A binder for this site must satisfy two kinds of chemistry at once. The target, an (S)-ureidoglycine aminohydrolase cupin domain-containing protein from flowering plants (Mesangiospermae), presents strands on which hydrophobic and polar side chains lie side by side, bordered by largely polar loops. Covering the former risks stripping water from the latter.

The binder is an antibody Fv. Every structure and binding outcome described here comes from computation, and none has been measured.

Target sequence: MFVWGCSPGKYQLKFDAQETCYLLRGKVKVYRKNSSEMISEFGAGDLVILPEGLSCTWDVSVAVDKHYKFESSSSS

Starting Fv: VH: QVQLVQSGAEVKKPGASVKVSCKASGYTFTDYSINWMRQAPGQGLEWMGWIGSKGGDATYADKFQGRVTFTLDTSISTAYMELSRLRSDDTAVYYCARDDDSGYNYFAYWGQGTLVTVSS VL: DVVMTQSPLSLPVTLGQPASISCRSSQSLVFPMGKNYLHWYLQKPGQSPQLLIYLASNRASGVPDRFSGSGSGTDFTLKISRVEAEDVGVYYCMQAFREPYTFGQGTKLEIK

Numbering runs sequentially along each chain. Binder residues are marked VH or VL, and unmarked residues belong to the target. Each round modifies the parent sequence, meaning the best design so far.

## Round 1

The first substitutions are VH Asp57→Tyr/VL Phe31→His. The aspartate hydrogen-bonds to the side chain and backbone of Ser36, while the phenylalanine rests against Trp4, Leu13 and Phe15. The pair seems to hurt predicted binding. Histidine trades Trp4 for contact and a backbone bond with Lys14. Tyrosine covers Asn34 through Ser36 without hydrogen-bonding there, which may leave that polar loop poorly satisfied.

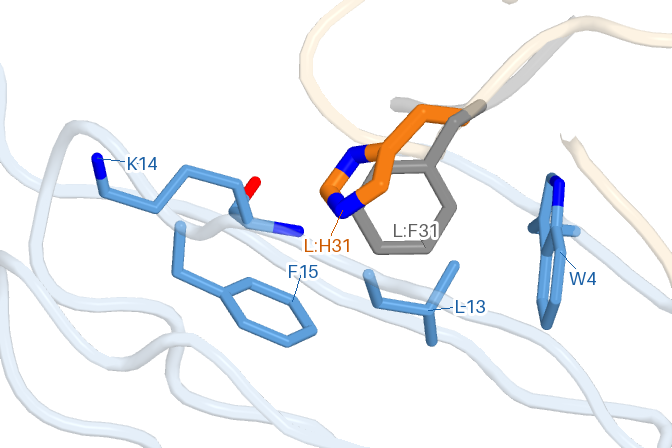
VL Phe31→His, with the old side chain gray, the new one orange, and target Trp4, Leu13, Lys14 and Phe15 blue. Throughout, dashed lines are the polar contacts of just the one model drawn; the discussion ignores those that don't recur across predictions.

## Round 2

VL Phe31→Asn/VL Arg98→Gln replaces the same ring and an arginine that lies against Tyr11 and bonds to the Pro8 backbone. Introduced into this binder, the pair is a predicted setback. Asparagine only grazes the target, and glutamine bonds to Tyr11 instead of Pro8. The salt bridge from VL Lys35 to Asp16 also disappears, so several losses could contribute.

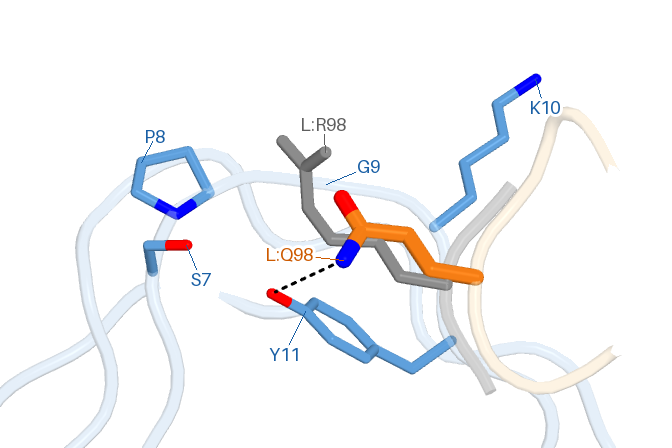
VL Arg98→Gln beside target Pro8, Lys10 and Tyr11.

## Round 3

VH Asp57→Val/VL Pro32→Tyr alters the partner of Ser36 and a proline seated against Trp4 and Tyr68. With both in the binder, predicted affinity falls sharply. No reliable bound arrangement emerges, so contacts cannot explain the result, although valine's side chain could not reproduce the aspartate's hydrogen bonds.

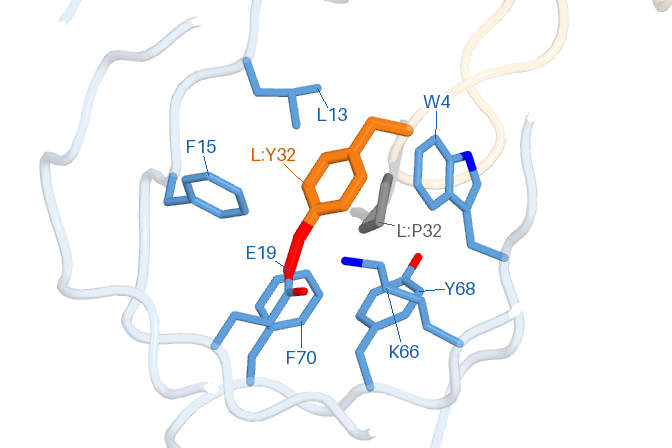
VL Pro32→Tyr among target Trp4, Phe15, Glu19 and Tyr68.

## Round 4

In VH Asp57→Asn/VH Asn105→Tyr, the aspartate at Ser36 changes along with an asparagine that bridges Lys33 and the Gln12 backbone. The combination seems to hurt predicted binding badly, and the model cannot place the Fv with confidence. A bulky ring may not fit the bridging site, but that is conjecture.

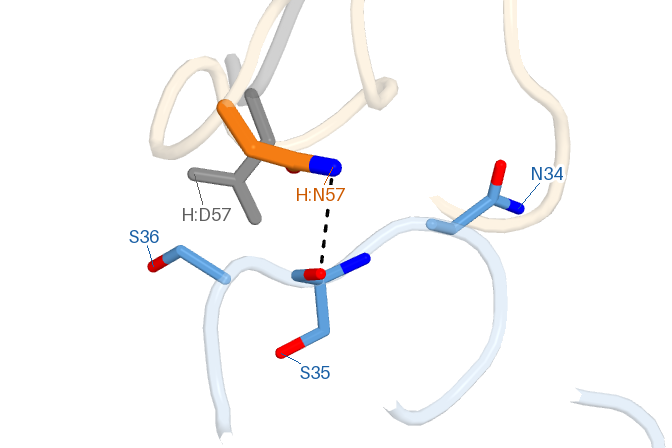
VH Asp57→Asn beside target Asn34, Ser35 and Ser36.

## Round 5

VH Ser33→Leu/VL Tyr37→Trp enlarges a serine that brushes Asn34 and a tyrosine that touches Leu13 and bonds to the Lys14 backbone. The result is a setback for modelled binding. Leucine meets Asn34 and tryptophan spans Gln12 through Lys14, but the backbone bond is gone, as is the salt bridge from VH Asp99 to Lys33. Added packing apparently fails to repay these polar losses.

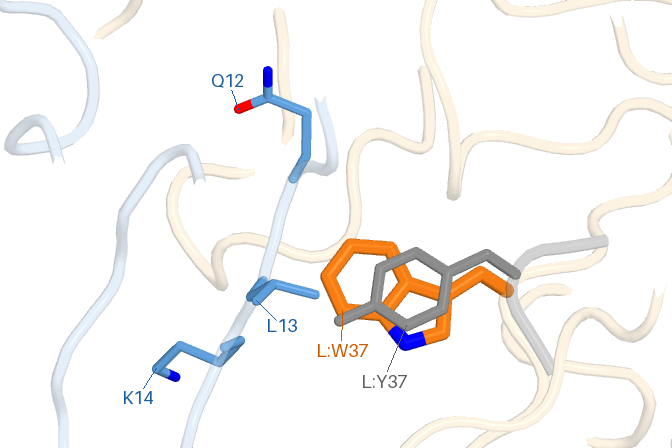
VL Tyr37→Trp beside target Gln12, Leu13 and Lys14.

## Round 6

VH Tyr104→Asn/VL Phe31→Glu removes two rings, the first lying along Lys14 and bonding to Asp16, the second covering the hydrophobic patch around Trp4. When both go in, computed affinity falls. Asparagine finds no lasting partner and glutamate scarcely reaches Trp4 and Leu13, suggesting that too little replaces what the rings supply.

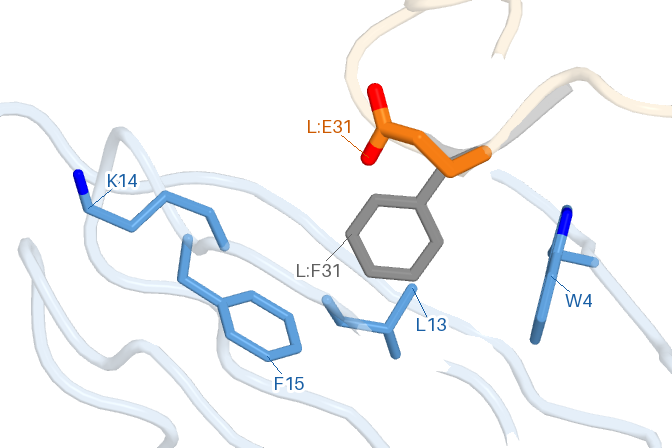
VL Phe31→Glu with target Trp4, Leu13, Lys14 and Phe15.

## Round 7

VH Asp57→Glu/VL Arg98→Asn lengthens the acid bonded to Ser36 and shortens the residue bonded to Pro8. This seems to weaken predicted binding. Glutamate still touches Ser35 and Ser36, and asparagine still touches Tyr11, but neither keeps the hydrogen bonds. Such bonds depend on distance and direction, so polarity alone is probably insufficient.

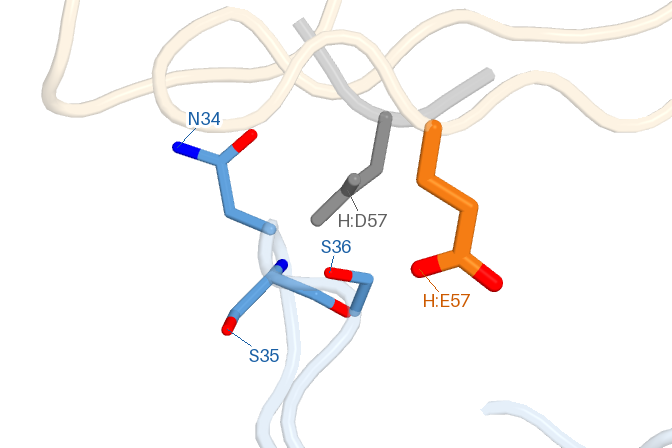
VH Asp57→Glu beside target Asn34, Ser35 and Ser36.

## Round 8

VL Pro32→Asn/VL Glu99→Ser changes the proline on Trp4 and Tyr68 and a glutamate that contacts Lys10 and Gln12. Together they are predicted to be about neutral, and the starting design remains the parent sequence. Asparagine bonds to Glu19 and Tyr68, while serine keeps only the main-chain bond to Lys10. Gains at one position may offset losses at the other.

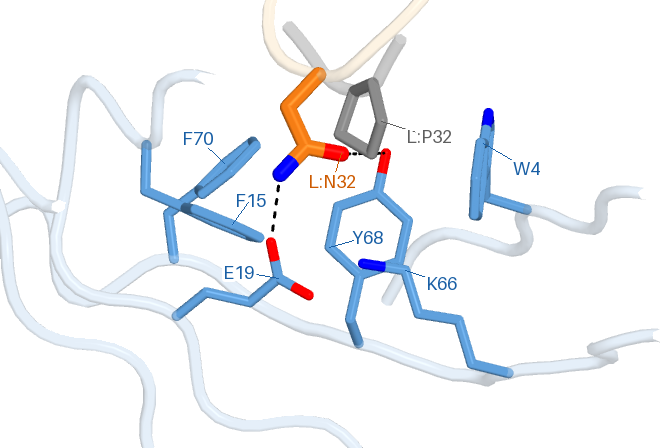
VL Pro32→Asn among target Trp4, Glu19 and Tyr68.

## Round 9

VH Ser102→Trp/VL Phe97→Gln replaces a serine whose backbone bonds to Lys14 and a phenylalanine nestled against Trp4, Tyr11 and Leu13. With these in place, expected affinity drops steeply, and the complex is too uncertain to read. An amide plausibly suits that hydrophobic cluster poorly, though the tryptophan's bulk could also be responsible.

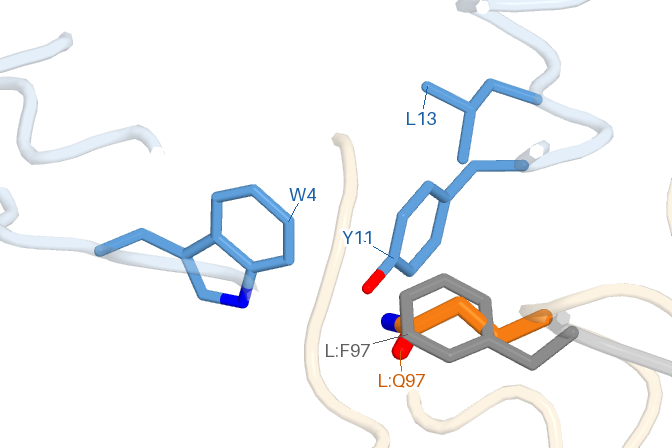
VL Phe97→Gln among target Trp4, Tyr11 and Leu13.

## Round 10

VL Phe31→Asp/VL Glu99→Asp exchanges the ring on Trp4, Leu13 and Phe15 for a small acid and shortens the acid at Lys10 and Gln12. The pair seems to help predicted binding, and both substitutions enter the parent sequence.

VL Asp99 preserves the glutamate's contacts, while VL Asp31 only skims the target. Elsewhere, the VL Pro32 backbone bonds to Tyr68, VL Met33 reaches Asp16, and VH Ser33 bonds to Asn34. The loops may settle better, but both new bonds also appear in unfavorable rounds, so the contacts do not fully explain the gain.

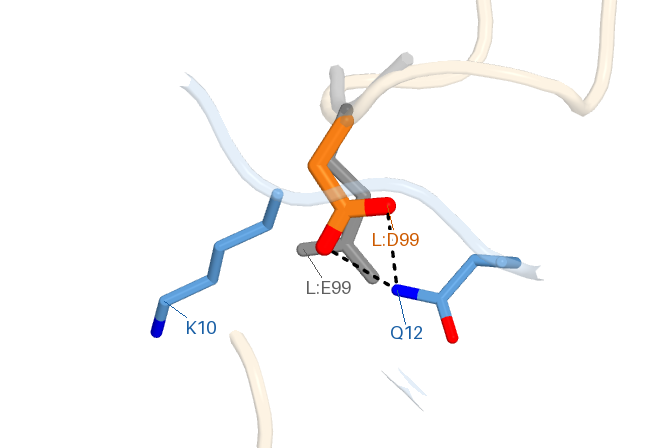
VL Glu99→Asp beside target Lys10 and Gln12.

## Round 11

VH Tyr104→Gly/VH Asn105→Leu changes neighbors that hydrogen-bond to Asp16, Lys33 and the Gln12 backbone. Introduced into the new parent sequence, they are a predicted setback. Glycine's backbone bonds to Lys33 and leucine leans on Gln12, but the original bonds vanish, along with that from VH Ser102 to Lys14. New bonds to Asn34 apparently cannot compensate for this disrupted network.

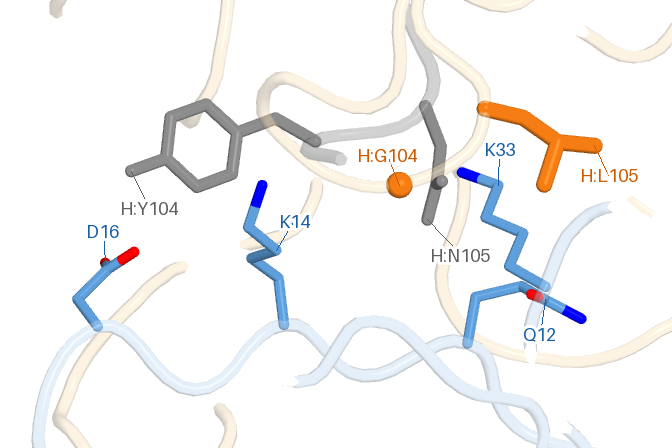
VH Tyr104→Gly/VH Asn105→Leu with target Gln12, Lys14, Asp16 and Lys33.

## Round 12

VL Pro32→Val/VL Lys35→Asn replaces the proline at Trp4 and Tyr68 and a lysine that pairs with Asp16 and bonds to the Lys14 backbone. When both are introduced, predicted affinity falls greatly, leaving no trustworthy model of the complex. Losing the positive charge, the proline's restraint on the loop, or both could account for this.

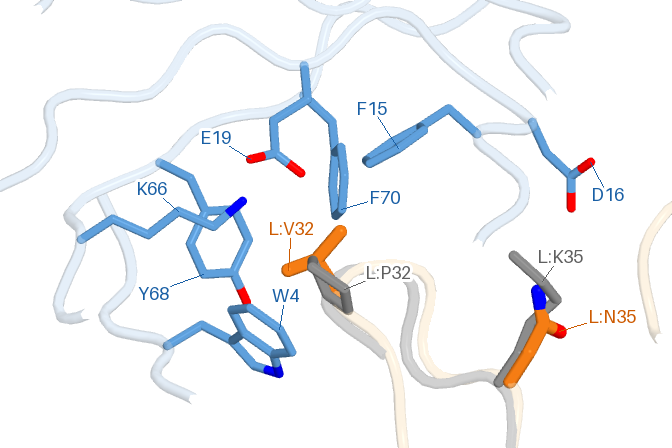
VL Pro32→Val/VL Lys35→Asn with target Trp4, Asp16 and Tyr68.

## Round 13

VH Tyr104→Arg/VL Asp99→Tyr alters the ring on Lys14 and Asp16 and the acid on Lys10 and Gln12. This seems to hurt modelled binding severely. The new tyrosine retains the aspartate's contacts, whereas arginine merely brushes Lys33. Abandoning Lys14 and Asp16 is one likely cost, and a more positive charge near the target's lysines may be another.

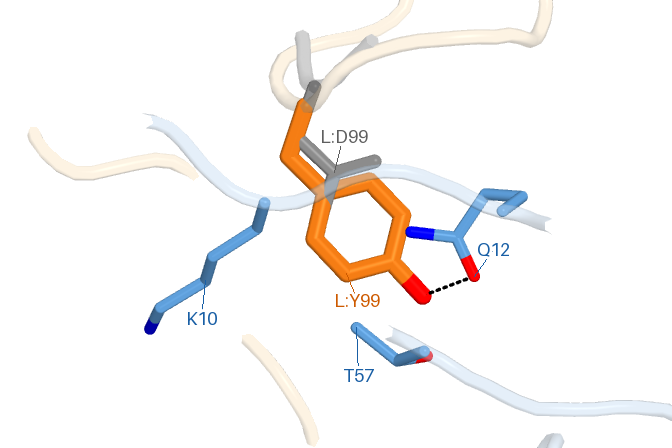
VL Asp99→Tyr beside target Lys10, Gln12 and Thr57.

## Round 14

VL Tyr37→Arg/VL Arg98→Asn changes the side chains bonded to the backbone at Lys14 and Pro8, respectively. In this binder, the pair is a large predicted setback. Those bonds shift to Gln12 and Lys10, and VH Tyr104 no longer lies against Asp16. Backbone partners may not be interchangeable, and a charge near Leu13 could be costly to bury.

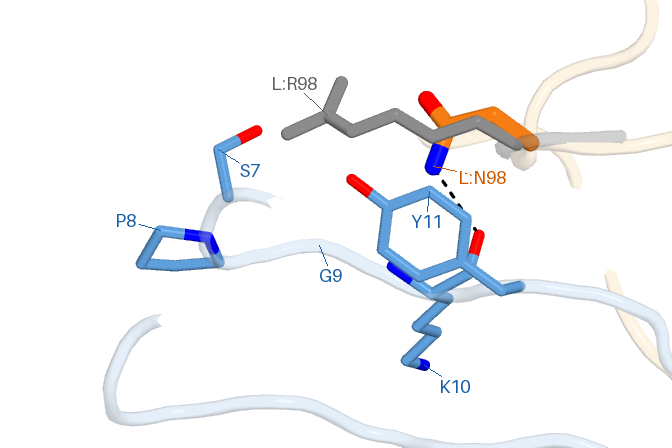
VL Arg98→Asn beside target Pro8, Lys10 and Tyr11.

## Round 15

VH Asp57→Thr/VL Pro32→Phe revisits the aspartate bonded to Ser36 and the proline against Trp4 and Tyr68. With both present, computed affinity declines. Threonine touches Ser36 without bonding, and phenylalanine reaches Trp4, Phe15 and Glu19 but leaves Tyr68. The larger hydrophobic surface probably does not make up for the missing hydrogen bonds.

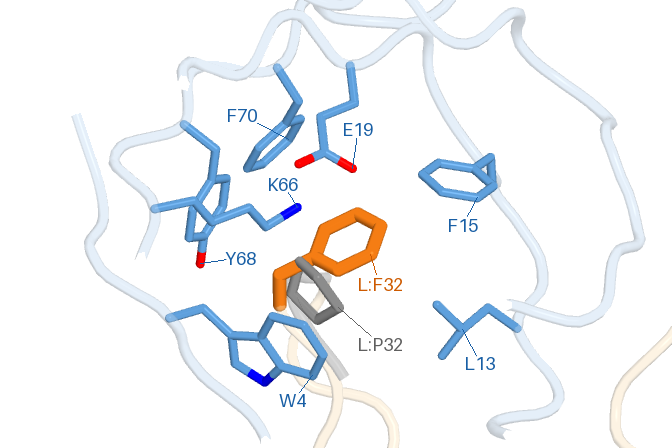
VL Pro32→Phe among target Trp4, Phe15, Glu19 and Tyr68.

## Round 16

VL Met33→Tyr/VL Asp99→Tyr replaces a methionine lying over Asp16, Ala17 and Phe70, plus the acid at Lys10 and Gln12. The pair seems to damage predicted binding greatly. VL Tyr33 gains a bond to the Ala17 backbone, but VL Tyr99 loses the bond to Gln12. Both rounds containing VL Tyr99 fare very poorly, which casts suspicion on it without isolating it.

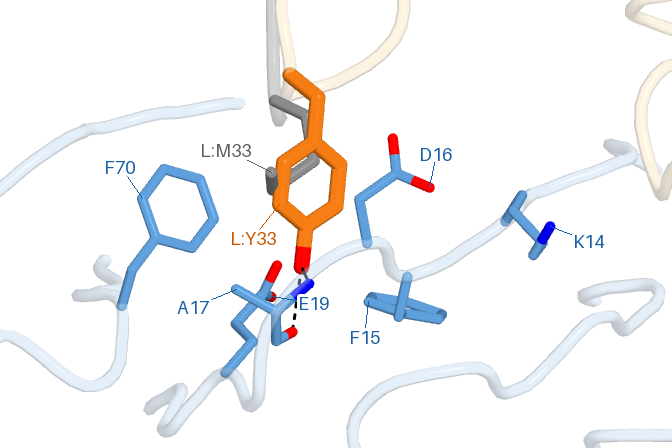
VL Met33→Tyr among target Phe15, Asp16, Ala17 and Phe70.

## Round 17

VH Ser33→Gln/VL Tyr37→Ala lengthens the residue bonded to Asn34 and removes the ring bonded to the Lys14 backbone. Introduced together, they are a predicted improvement and join the parent sequence.

Alanine makes no persistent contact. Glutamine lies against Lys33 and Asn34 and bonds to the Asn34 backbone, while VH Thr30 and VH Ser53 also gain bonds to Asn34. Unlike the earlier leucine, glutamine offers both reach and hydrogen bonding, which plausibly suits this loop, though the room freed by alanine may matter too.

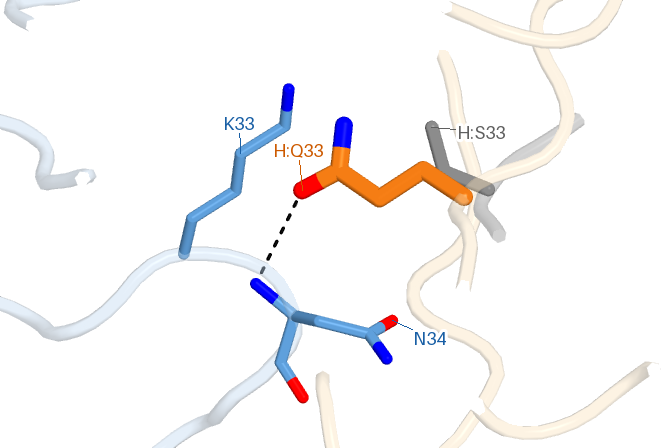
VH Ser33→Gln beside target Lys33 and Asn34.

## Round 18

VH Asn105→Gly/VL Arg98→Ser trims the asparagine bonded to Lys33 and the arginine bonded to Pro8 and Tyr11. When both go into the binder, predicted affinity falls steeply. Glycine hardly meets Lys33, and serine rests on Tyr11 without bonding. The likely cause is the loss of polar anchors at two separate parts of the site.

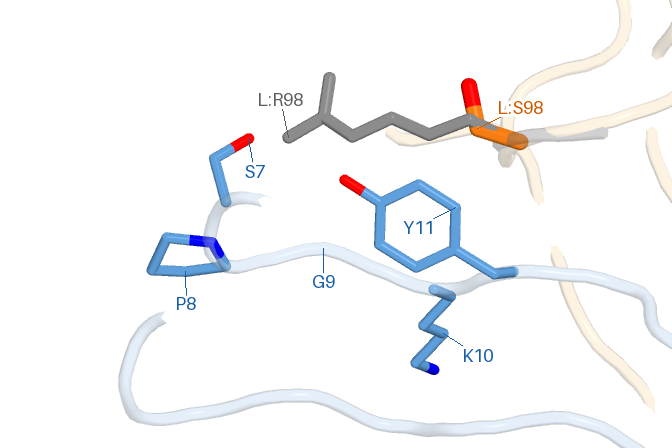
VL Arg98→Ser beside target Pro8, Lys10 and Tyr11.

## The resulting interface

The best design carries VH Ser33→Gln/VL Phe31→Asp/VL Tyr37→Ala/VL Glu99→Asp. Its interface is modelled with confidence, and it is predicted to bind far better than the starting Fv.

Final Fv: VH: QVQLVQSGAEVKKPGASVKVSCKASGYTFTDYQINWMRQAPGQGLEWMGWIGSKGGDATYADKFQGRVTFTLDTSISTAYMELSRLRSDDTAVYYCARDDDSGYNYFAYWGQGTLVTVSS VL: DVVMTQSPLSLPVTLGQPASISCRSSQSLVDPMGKNALHWYLQKPGQSPQLLIYLASNRASGVPDRFSGSGSGTDFTLKISRVEAEDVGVYYCMQAFRDPYTFGQGTKLEIK

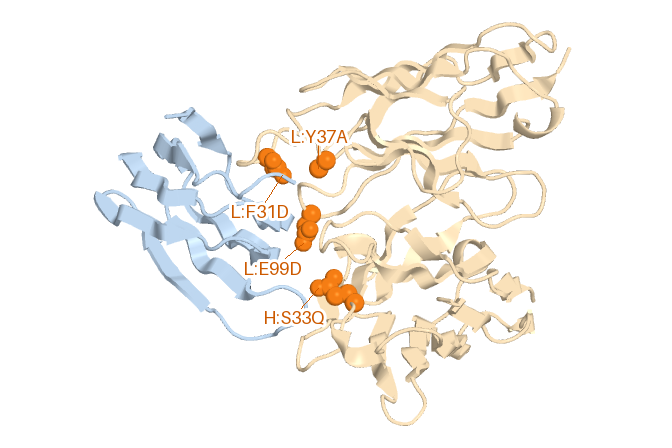
The whole final complex, with the target pale blue, the binder pale orange, and side chains that differ from the start as orange spheres.

Because substitutions come in pairs, preferences at single positions remain inferences. On the hydrophobic surface, the predictions favor an aromatic ring at VL 97 against Trp4, Tyr11 and Leu13, a compact proline at VL 32 beside Trp4, and a flexible methionine at VL 33 over Phe15 and Phe70.

Around that core, they favor polar groups of matching reach and charge. VL Lys35 and VH Tyr104 hold Asp16, VH Asp99 and VH Asn105 hold Lys33, VL Arg98 spans Pro8 and Tyr11, and a short acid at VL 99 meets Lys10 and Gln12. Glutamine at VH 33 suits Asn34. Aspartate remains the preferred residue at VH 57, although in the final model it only rests against Ser36.

The predictions disfavor trading these polar partners for bulk or shortening them beyond bonding distance. Nor does every aromatic contact need preserving: the favored design has aspartate at VL 31 and alanine at VL 37, while every round that introduces an aromatic side chain lowers predicted binding.